# Reading a minibinder's interface with a post-transcriptional regulator

A proline sits within a helix of our target, a post-transcriptional regulator from Cytobacillus, offering its nonpolar ring to an 82-residue minibinder.

Target sequence: MNISHTYDHLRIELQPVLQSKLEEFSLLEYGEVAEQDLWNFLVRKKWKNAVENKKISEIVQDIMAIKVGEYFNYATVESLKGAEFVFDDKDELRELLK

Starting binder: PRFRYVGPPVFPIVRLDENGNLLPPQYYEDGGRLLPGFSDRIIEEFIRENREALRKVKNPEDRARIEEAIRVLEEELRRRRQ

Predicted starting complex, target first:
């Protein structure tokens, strides 16, 4: 599960906007979101098909534009995948992931 | 001033659509609060990108917004030298 990403080299320089988003989630009482969890959402979902020449301003704007509901839906689905479903039925898993 | 933006300040980054039109600003928080955390390199990239946008945009109101964004970014760099 250690997948490198095109924007990994920017992660440190992006901390101002990443931390600002984490503070937003905290203020909305979403629960505690770790920086690594936010980064995972970005690289696995939002930047799944990242291009190398995307402007830095556009990358910053992607982070600023994250809606809490978007992250919440992602985090819920990931929680279900990691639970190793007890039903042992692909159809039931497919219904949960919809 | 004849016209000025009324409302919270926007982050001093501009975006263009596929046709070269200025997209509405993505308002998130006071751009002054975020800028101190960015490196000089990143702020210089923002300036470069805004100058590229300024060369493409004709609408005077949009040009004024881009020029103000550049001024804000340049002021942050100048502040750091003090």
């Amino acid at each position: 599960m250690n997948i490198s990403h095109t924007y990994d080299h920017l992660r440190i320089e992006l901390q101002p906007v990443l931390q600002s988003k984490l503070e937003e989630f905290s203020l909305l009482e979403y629960g505690e979101v770790a920086e690594q969890d936010l980064w995972n959402f970005l690289v696995r979902k939002k930047w799944k098909n990242a291009v190398e020449n995307k402007k830095i301003s556009e990358i910053v704007q992607d982070i600023m534009a994250i809606k809490v509901g978007e992250y919440f839906n992602y985090a819920t689905v990931e929680s279900l995948k990691g639970a190793e479903f007890v039903f042992d039925d692909k159809d039931e898993l497919r219904e949960l992931l919809k | 001033p004849r016209f000025r933006y009324v409302g919270p300040p926007v982050f001093p980054i501009v975006r263009l659509d596929e046709n070269g039109n200025l997209l509405p600003p993505q308002y998130y928080e006071d751009g002054g609060r975020l800028l101190p955390g960015f490196s000089d390199r990143i702020i210089e990239e923002f300036i470069r990108e805004n100058r590229e946008a300024l060369r493409k945009v004709k609408n005077p109101e949009d040009r004024a917004r881009i020029e103000e964004a550049i001024r804000v970014l340049e002021e942050e760099l100048r502040r750091r030298r003090q």

Every structure here is computed, and every binding verdict is inferred from those models, with nothing measured. Each mutant alters the current lead, the best binder so far.

## Mutant 1

Binder loop residue Ile13 touches target Ser57, Gly37 in helix 1 grazes target Pro16, and Phe46 in helix 2 covers target Ile56, Ser57 and Val60. What's the binding verdict on p.Ile13Asp, p.Gly37Tyr and p.Phe46Ile?

Prediction: Indifferent, so the starting design stays. Tyr37 rests on target Pro16, perhaps offsetting contacts that Asp13 and Ile46 give up.

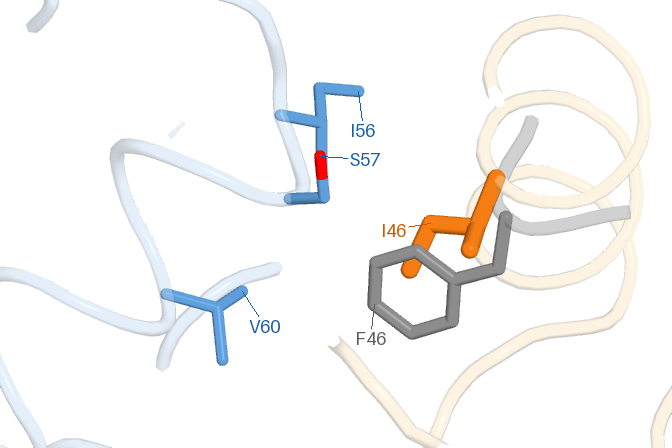
Here p.Phe46Ile appears (old side chain gray, new orange) with target Ile56, Ser57 and Val60 (blue). Only one of the repeated predictions is pictured each time, with dashes for its possible hydrogen bonds; the text counts only contacts that most of the models share.

## Mutant 2

Ile13 touches target Ser57; in helix 1, Leu34 skims target Pro16 and Ser20, while Pro36 has no steady partner. Does combining p.Ile13Ala, p.Leu34Ile and p.Pro36Arg make a stronger binder?

Prediction: Yes, stronger, and this becomes the current lead. Ile34 nestles against target Pro16, Val17, Ser20 and Met64, and Ala13's backbone hydrogen-bonds to target Gln61. Either could contribute.

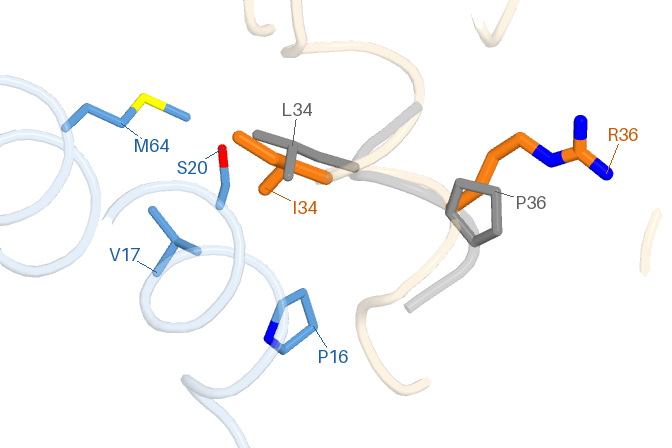
Mutations p.Leu34Ile and p.Pro36Arg appear with target Pro16, Val17, Ser20 and Met64.

## Mutant 3

Loop residues Arg15 and Asp30 hydrogen-bond to target Gln61 and Ser20, respectively. Glu49, in helix 2, bonds to the target's Ile56–Ser57 backbone and Ser57 side chain. Do p.Arg15Asn, p.Asp30Met and p.Glu49Tyr tighten or loosen the modelled complex?

Prediction: They loosen it greatly. The binder shifts, and Tyr49's hydrogen bond to target Gln61 apparently cannot replace those lost.

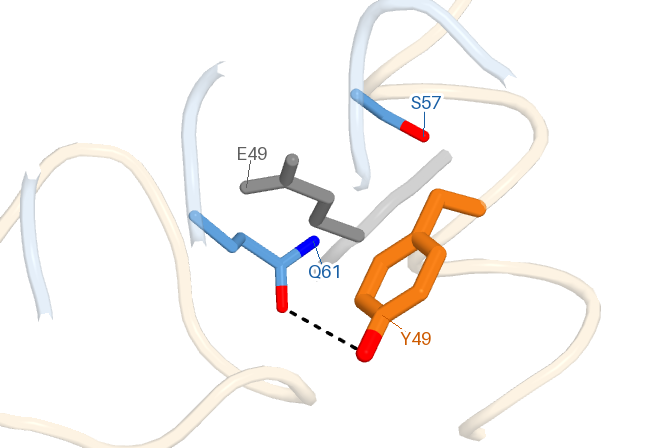
An overlay shows p.Glu49Tyr with target Ser57 and Gln61.

## Mutant 4

Loop residue Gln26 only brushes target Gln61. Would you expect p.Gln26Met to destabilise the complex?

Prediction: No, stability likely stays the same, and Gln26 remains. Methionine lies against target Gln61 and Met64, but added contact need not mean added strength.

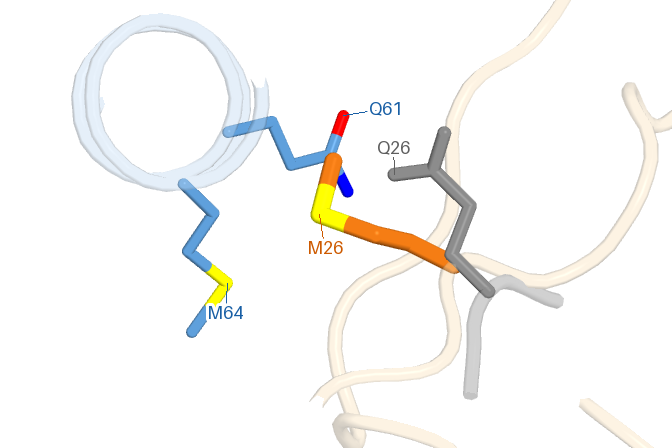
Mutation p.Gln26Met appears with target Gln61 and Met64.

## Mutant 5

Ala13 contacts target Ser57 and Gln61, loop residue Tyr28 meets target Met64, and Ile34 covers the patch around target Val17. Would we regret ordering p.Ala13Ile, p.Tyr28Phe and p.Ile34Pro?

Prediction: Probably; binding worsens. Phe28 keeps its packing, but position 13 loses its backbone bond and Pro34 scarcely reaches the target, plausibly explaining the decline.

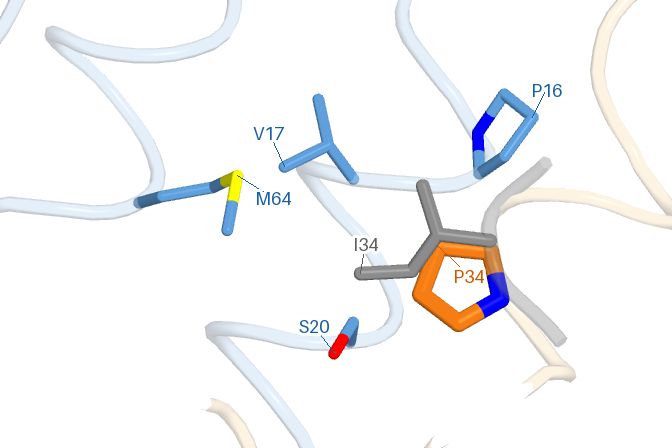
Mutation p.Ile34Pro appears with target Pro16, Val17, Ser20 and Met64.

## Mutant 6

Loop residue Arg2 has no steady partner, Asp30 bonds to target Ser20, and Glu49 holds the target backbone. What's the verdict on p.Arg2Ala, p.Asp30Glu and p.Glu49Arg?

Prediction: Very unfavorable, with no reliable bound arrangement. Arginine's side chain cannot accept hydrogen bonds as glutamate does, a likely cause.

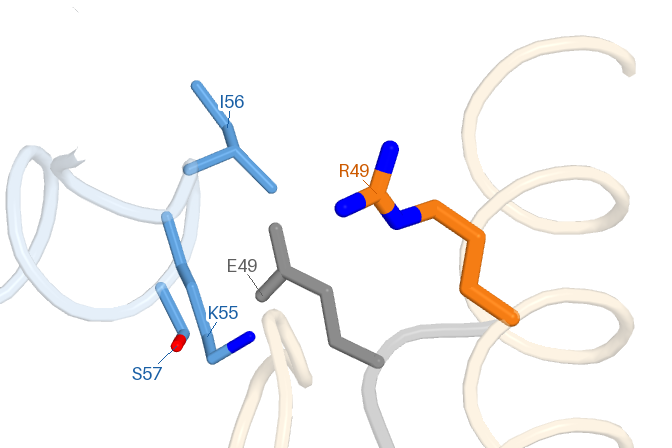
An overlay shows p.Glu49Arg with target Lys55, Ile56 and Ser57.

## Mutant 7

Arg33 in helix 1 forms a salt bridge with target Glu23, loop residue Phe38 covers target Pro16, Val17 and Val60, and Glu45 in helix 2 touches target Ile56. Do p.Arg33Glu, p.Phe38Tyr and p.Glu45Gln make a stronger binder?

Prediction: No, far weaker. The binder moves, the bridge disappears, and Tyr38 retains only target Pro16. Charge repulsion and poorer packing may both matter.

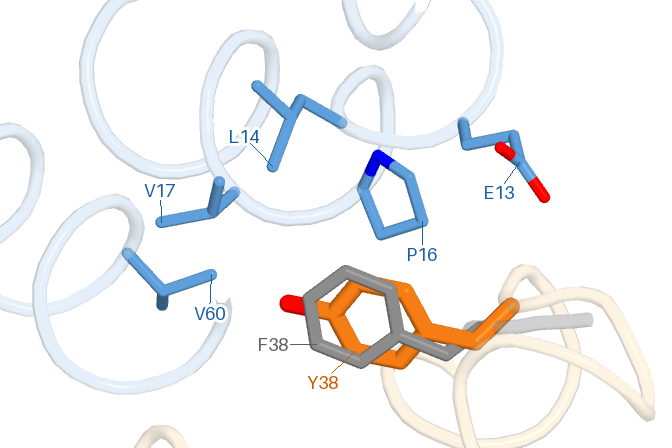
Mutation p.Phe38Tyr appears with target Pro16, Val17 and Val60.

## Mutant 8

Consider Phe38 again, on its nonpolar patch. Does p.Phe38Tyr alone tighten or loosen the modelled complex?

Prediction: It loosens it greatly. One added hydroxyl costs the contacts with target Val17 and Val60, probably because this patch accommodates neither its bulk nor its polarity.

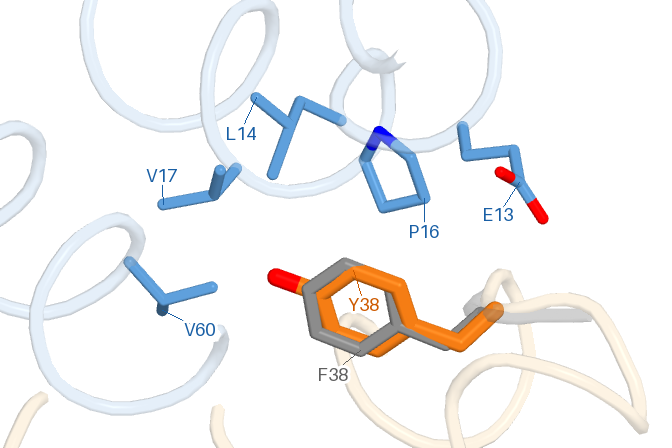
Mutation p.Phe38Tyr appears with target Glu13, Leu14, Pro16, Val17 and Val60.

## Mutant 9

Ala13 bonds to target Gln61, Arg41 in helix 2 grazes target Glu13, and Glu49 holds target Ile56 and Ser57. Would you expect p.Ala13Ser, p.Arg41Met and p.Glu49Leu to destabilise the complex?

Prediction: Yes, likely severely; the model cannot place the binder with confidence. Leucine's inability to reproduce Glu49's hydrogen bonds is a reasonable suspect.

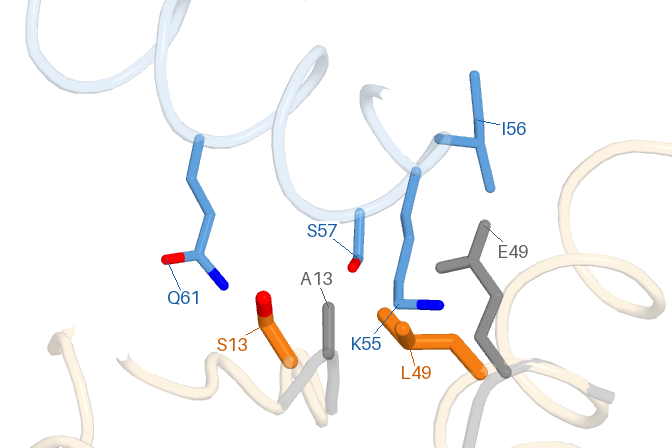
An overlay shows p.Glu49Leu and p.Ala13Ser with target Ile56, Ser57 and Gln61.

## Mutant 10

Gln26 brushes target Gln61, Tyr28 meets target Met64, and Phe38 covers its patch. Would we regret ordering p.Gln26Val, p.Tyr28Phe and p.Phe38Val?

Prediction: Probably; binding gets much worse. Phe28 still packs, but Val26 loses contact and Val38 reaches only target Pro16. Valine seems too short to span the patch.

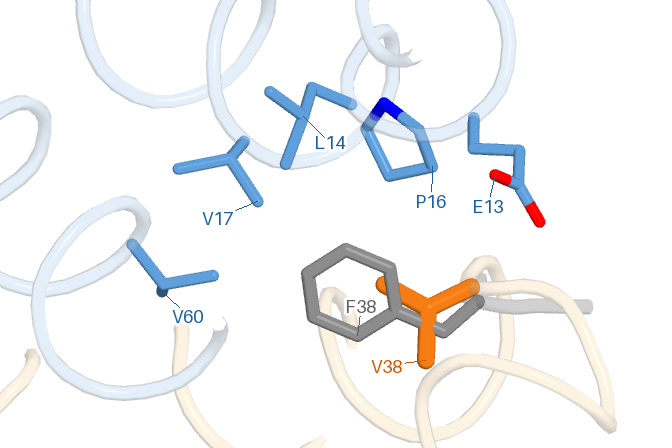
Mutation p.Phe38Val appears with target Pro16, Val17 and Val60.

## Mutant 11

Asp30, loop residue Ser39 and Glu49 hydrogen-bond to target Ser20, Glu13 and Ser57, respectively. What's the verdict on p.Asp30Tyr, p.Ser39Asp and p.Glu49Leu?

Prediction: Very unfavorable, and no dependable complex emerges. Besides the loss of Glu49's carboxylate, Asp39 may repel target Glu13.

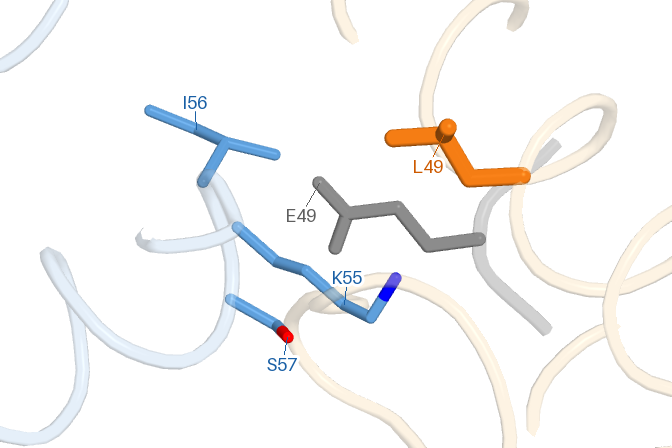
An overlay shows p.Glu49Leu with target Lys55, Ile56 and Ser57.

## Mutant 12

Arg15 bonds to target Gln61, while Ile34 rests on target Pro16 and Gly37 skims it. Do p.Arg15His, p.Ile34Phe and p.Gly37Ile make a stronger binder?

Prediction: No, weaker. Ile37 gains target Pro16 and Val17, but the binder shifts and His15 and Phe34 disengage. The bulkier helix may fit poorly.

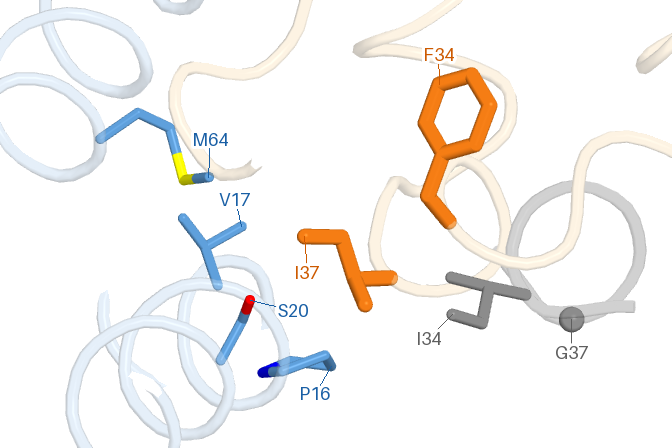
An overlay shows p.Ile34Phe and p.Gly37Ile with target Pro16, Val17, Ser20 and Met64.

## Mutant 13

Arg15 and, faintly, Gln26 touch target Gln61; Glu49 lies against target Lys55 while bonding to the neighbouring backbone. Do p.Arg15Gln, p.Gln26Met and p.Glu49Lys tighten or loosen the modelled complex?

Prediction: They loosen it greatly. In the shifted binder, Gln15 and Met26 make only glancing contact and Lys49 meets target Gln61. Charge reversal plausibly drives it from its old site.

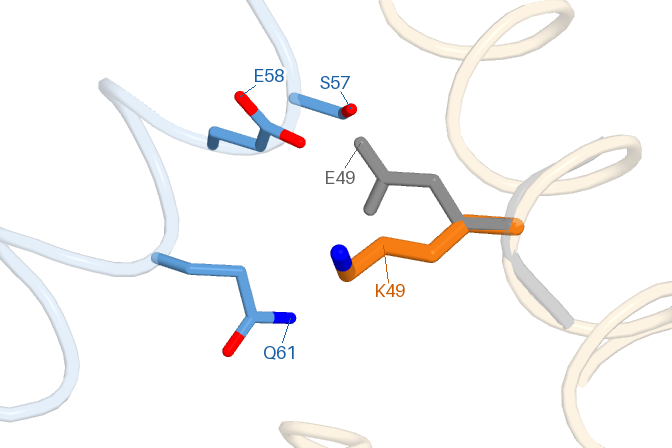
An overlay shows p.Glu49Lys with target Ser57, Glu58 and Gln61.

## Mutant 14

Loop residue Glu29 makes no lasting target contact. Would you expect p.Glu29Pro to destabilise the complex?

Prediction: No, it is likely stabilised, and this becomes the current lead. Pro29 also lacks a partner, though Gln26 gains target Met64. Contacts explain little here; proline may stiffen the loop in a useful shape.

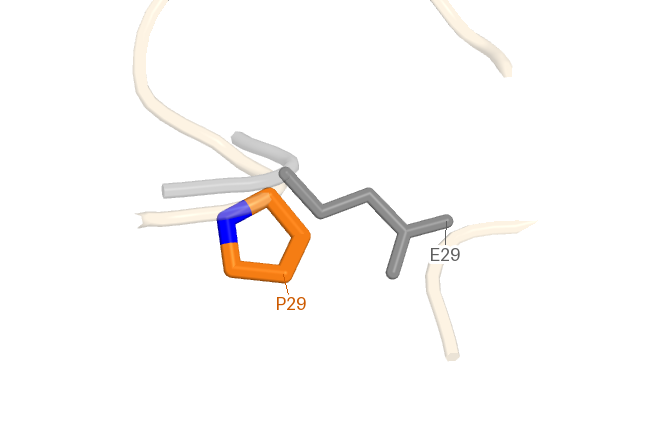
Mutation p.Glu29Pro appears with no target residue near enough to draw.

## Mutant 15

Loop residues Pro9 and Pro12 lack steady partners, while Arg15 bonds to target Gln61. Would we regret ordering p.Pro9Asp, p.Pro12Leu and p.Arg15Pro?

Prediction: Probably; binding worsens. Leu12 and Pro15 merely graze the target, and binder Phe11 loses target Val60 and Met64. Relocating prolines may reshape this loop.

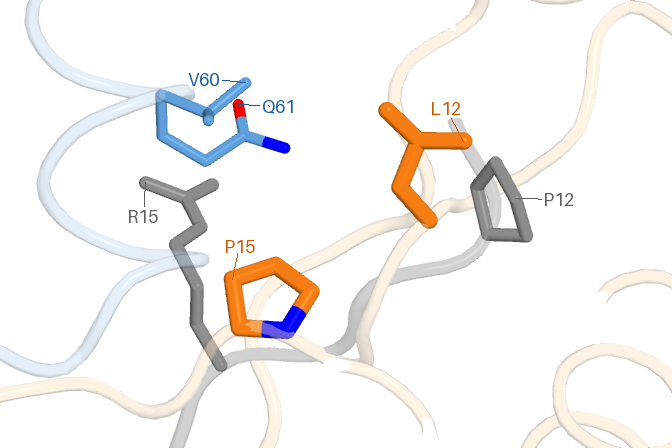
Mutations p.Arg15Pro and p.Pro12Leu appear with target Val60 and Gln61.

## Mutant 16

Gln26 now touches target Gln61 and Met64; Gly31 and Leu35, in helix 1, lack steady partners. What's the verdict on p.Gln26Met, p.Gly31Thr and p.Leu35Met?

Prediction: Favorable, with stronger binding, so all three join the current lead. Met26 keeps both contacts, Thr31 brushes target Met64, and binder Phe11 gains target Ser57 and Gln61. Met26 alone is neutral in mutant 4, so the benefit may depend on its companions or Pro29.

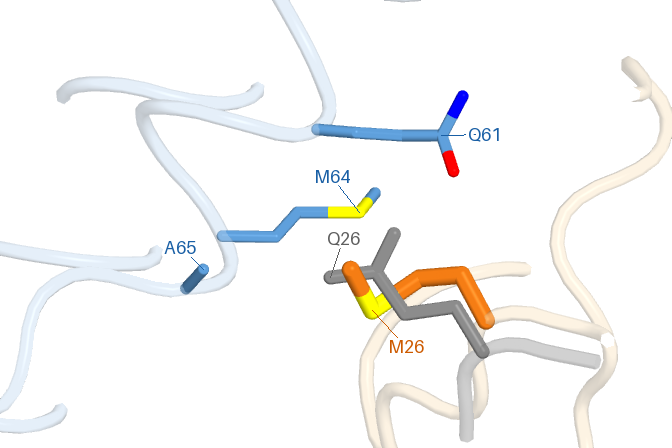
Mutation p.Gln26Met appears with target Gln61, Met64 and Ala65.

## Mutant 17

Ala13 now skims target Ser57 and Gln61, while Met26 and Ile34 share target Met64. Do p.Ala13Ile, p.Met26Lys and p.Ile34Leu make a stronger binder?

Prediction: No, an equivalent one, so the current lead stays. Lys26 and Leu34 lose target Met64, but Ile13's firmer packing may compensate.

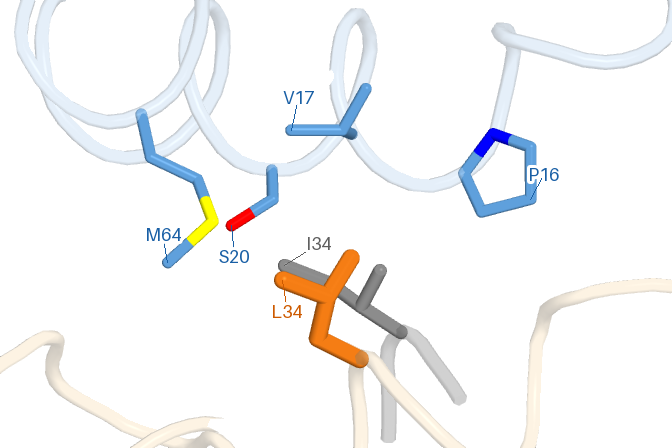
Mutation p.Ile34Leu appears with target Pro16, Val17, Ser20 and Met64.

## Mutant 18

Glu52, in helix 2, just reaches target Lys55. Does p.Glu52Val tighten or loosen the modelled complex?

Prediction: Neither, and Glu52 remains. Valine loses the contact, suggesting that this glancing charge pair contributes little.

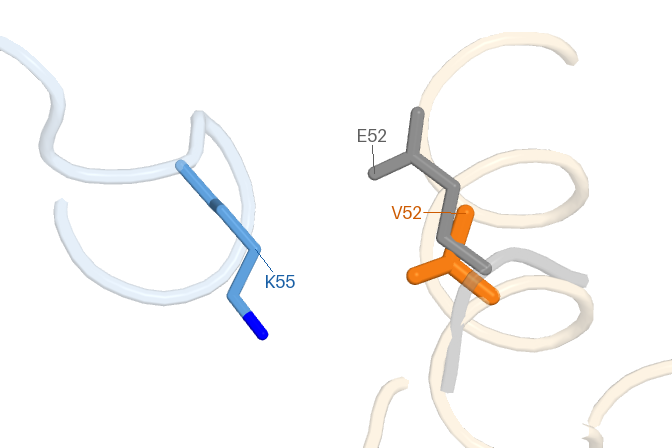
Mutation p.Glu52Val appears with target Lys55.

## Mutant 19

Arg15 lies against target Glu58 and Gln61, while Tyr28 and Asp30 hydrogen-bond to target Glu24 and Ser20, respectively. Would you expect p.Arg15Tyr, p.Tyr28Trp and p.Asp30Leu to destabilise the complex?

Prediction: Yes, likely severely. The binder shifts and all three positions disengage, perhaps because the larger rings fit poorly and leucine's side chain cannot hydrogen-bond.

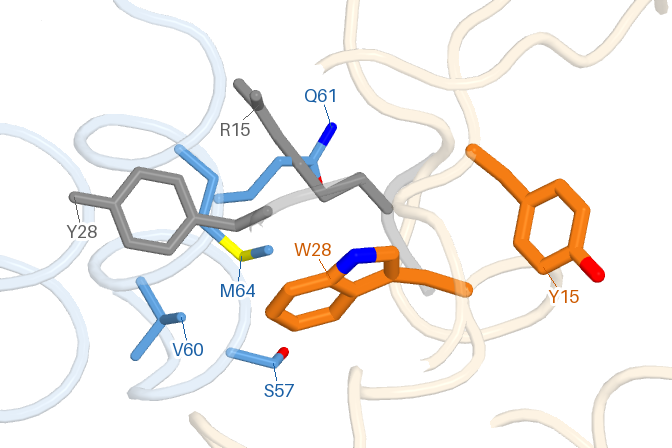
An overlay shows p.Tyr28Trp and p.Arg15Tyr with target Ser57, Val60, Gln61 and Met64.

## What does this target want?

Mutant 16 is best overall, predicted to bind far better than the start. It carries p.Ile13Ala, p.Gln26Met, p.Glu29Pro, p.Gly31Thr, p.Leu34Ile, p.Leu35Met and p.Pro36Arg.

Final binder: PRFRYVGPPVFPAVRLDENGNLLPPMYYPDTGRIMRGFSDRIIEEFIRENREALRKVKNPEDRARIEEAIRVLEEELRRRRQ

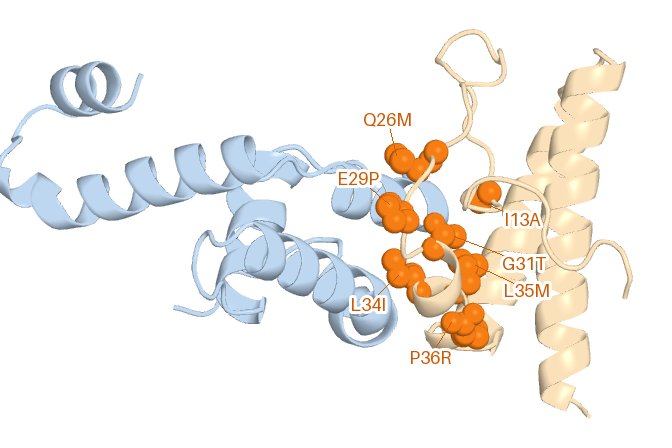
The final complex shows the target in pale blue, the binder in pale orange and changed side chains as orange spheres.

The predictions favor nonpolar packing: binder Phe38 and an aliphatic residue at 34 over target Pro16 and Val17, Phe11 against target Val60 and Met64, and Ile42 and Phe46 on target Ile56. Proline at 29 appears to help indirectly.

They also favor polar partners: binder Glu49 at the target's Ile56–Ser57 backbone, Arg15 beside target Gln61, hydrogen bonds from Tyr28 and Asp30, and Arg33 and Arg41 opposite target Glu23 and Glu13. Every mutant lacking Glu49 fares far worse, although each carries other mutations too.

The models therefore argue against replacing Glu49 or Arg15, against proline or phenylalanine at 34, and against shrinking Phe38 or, most clearly, giving it a hydroxyl.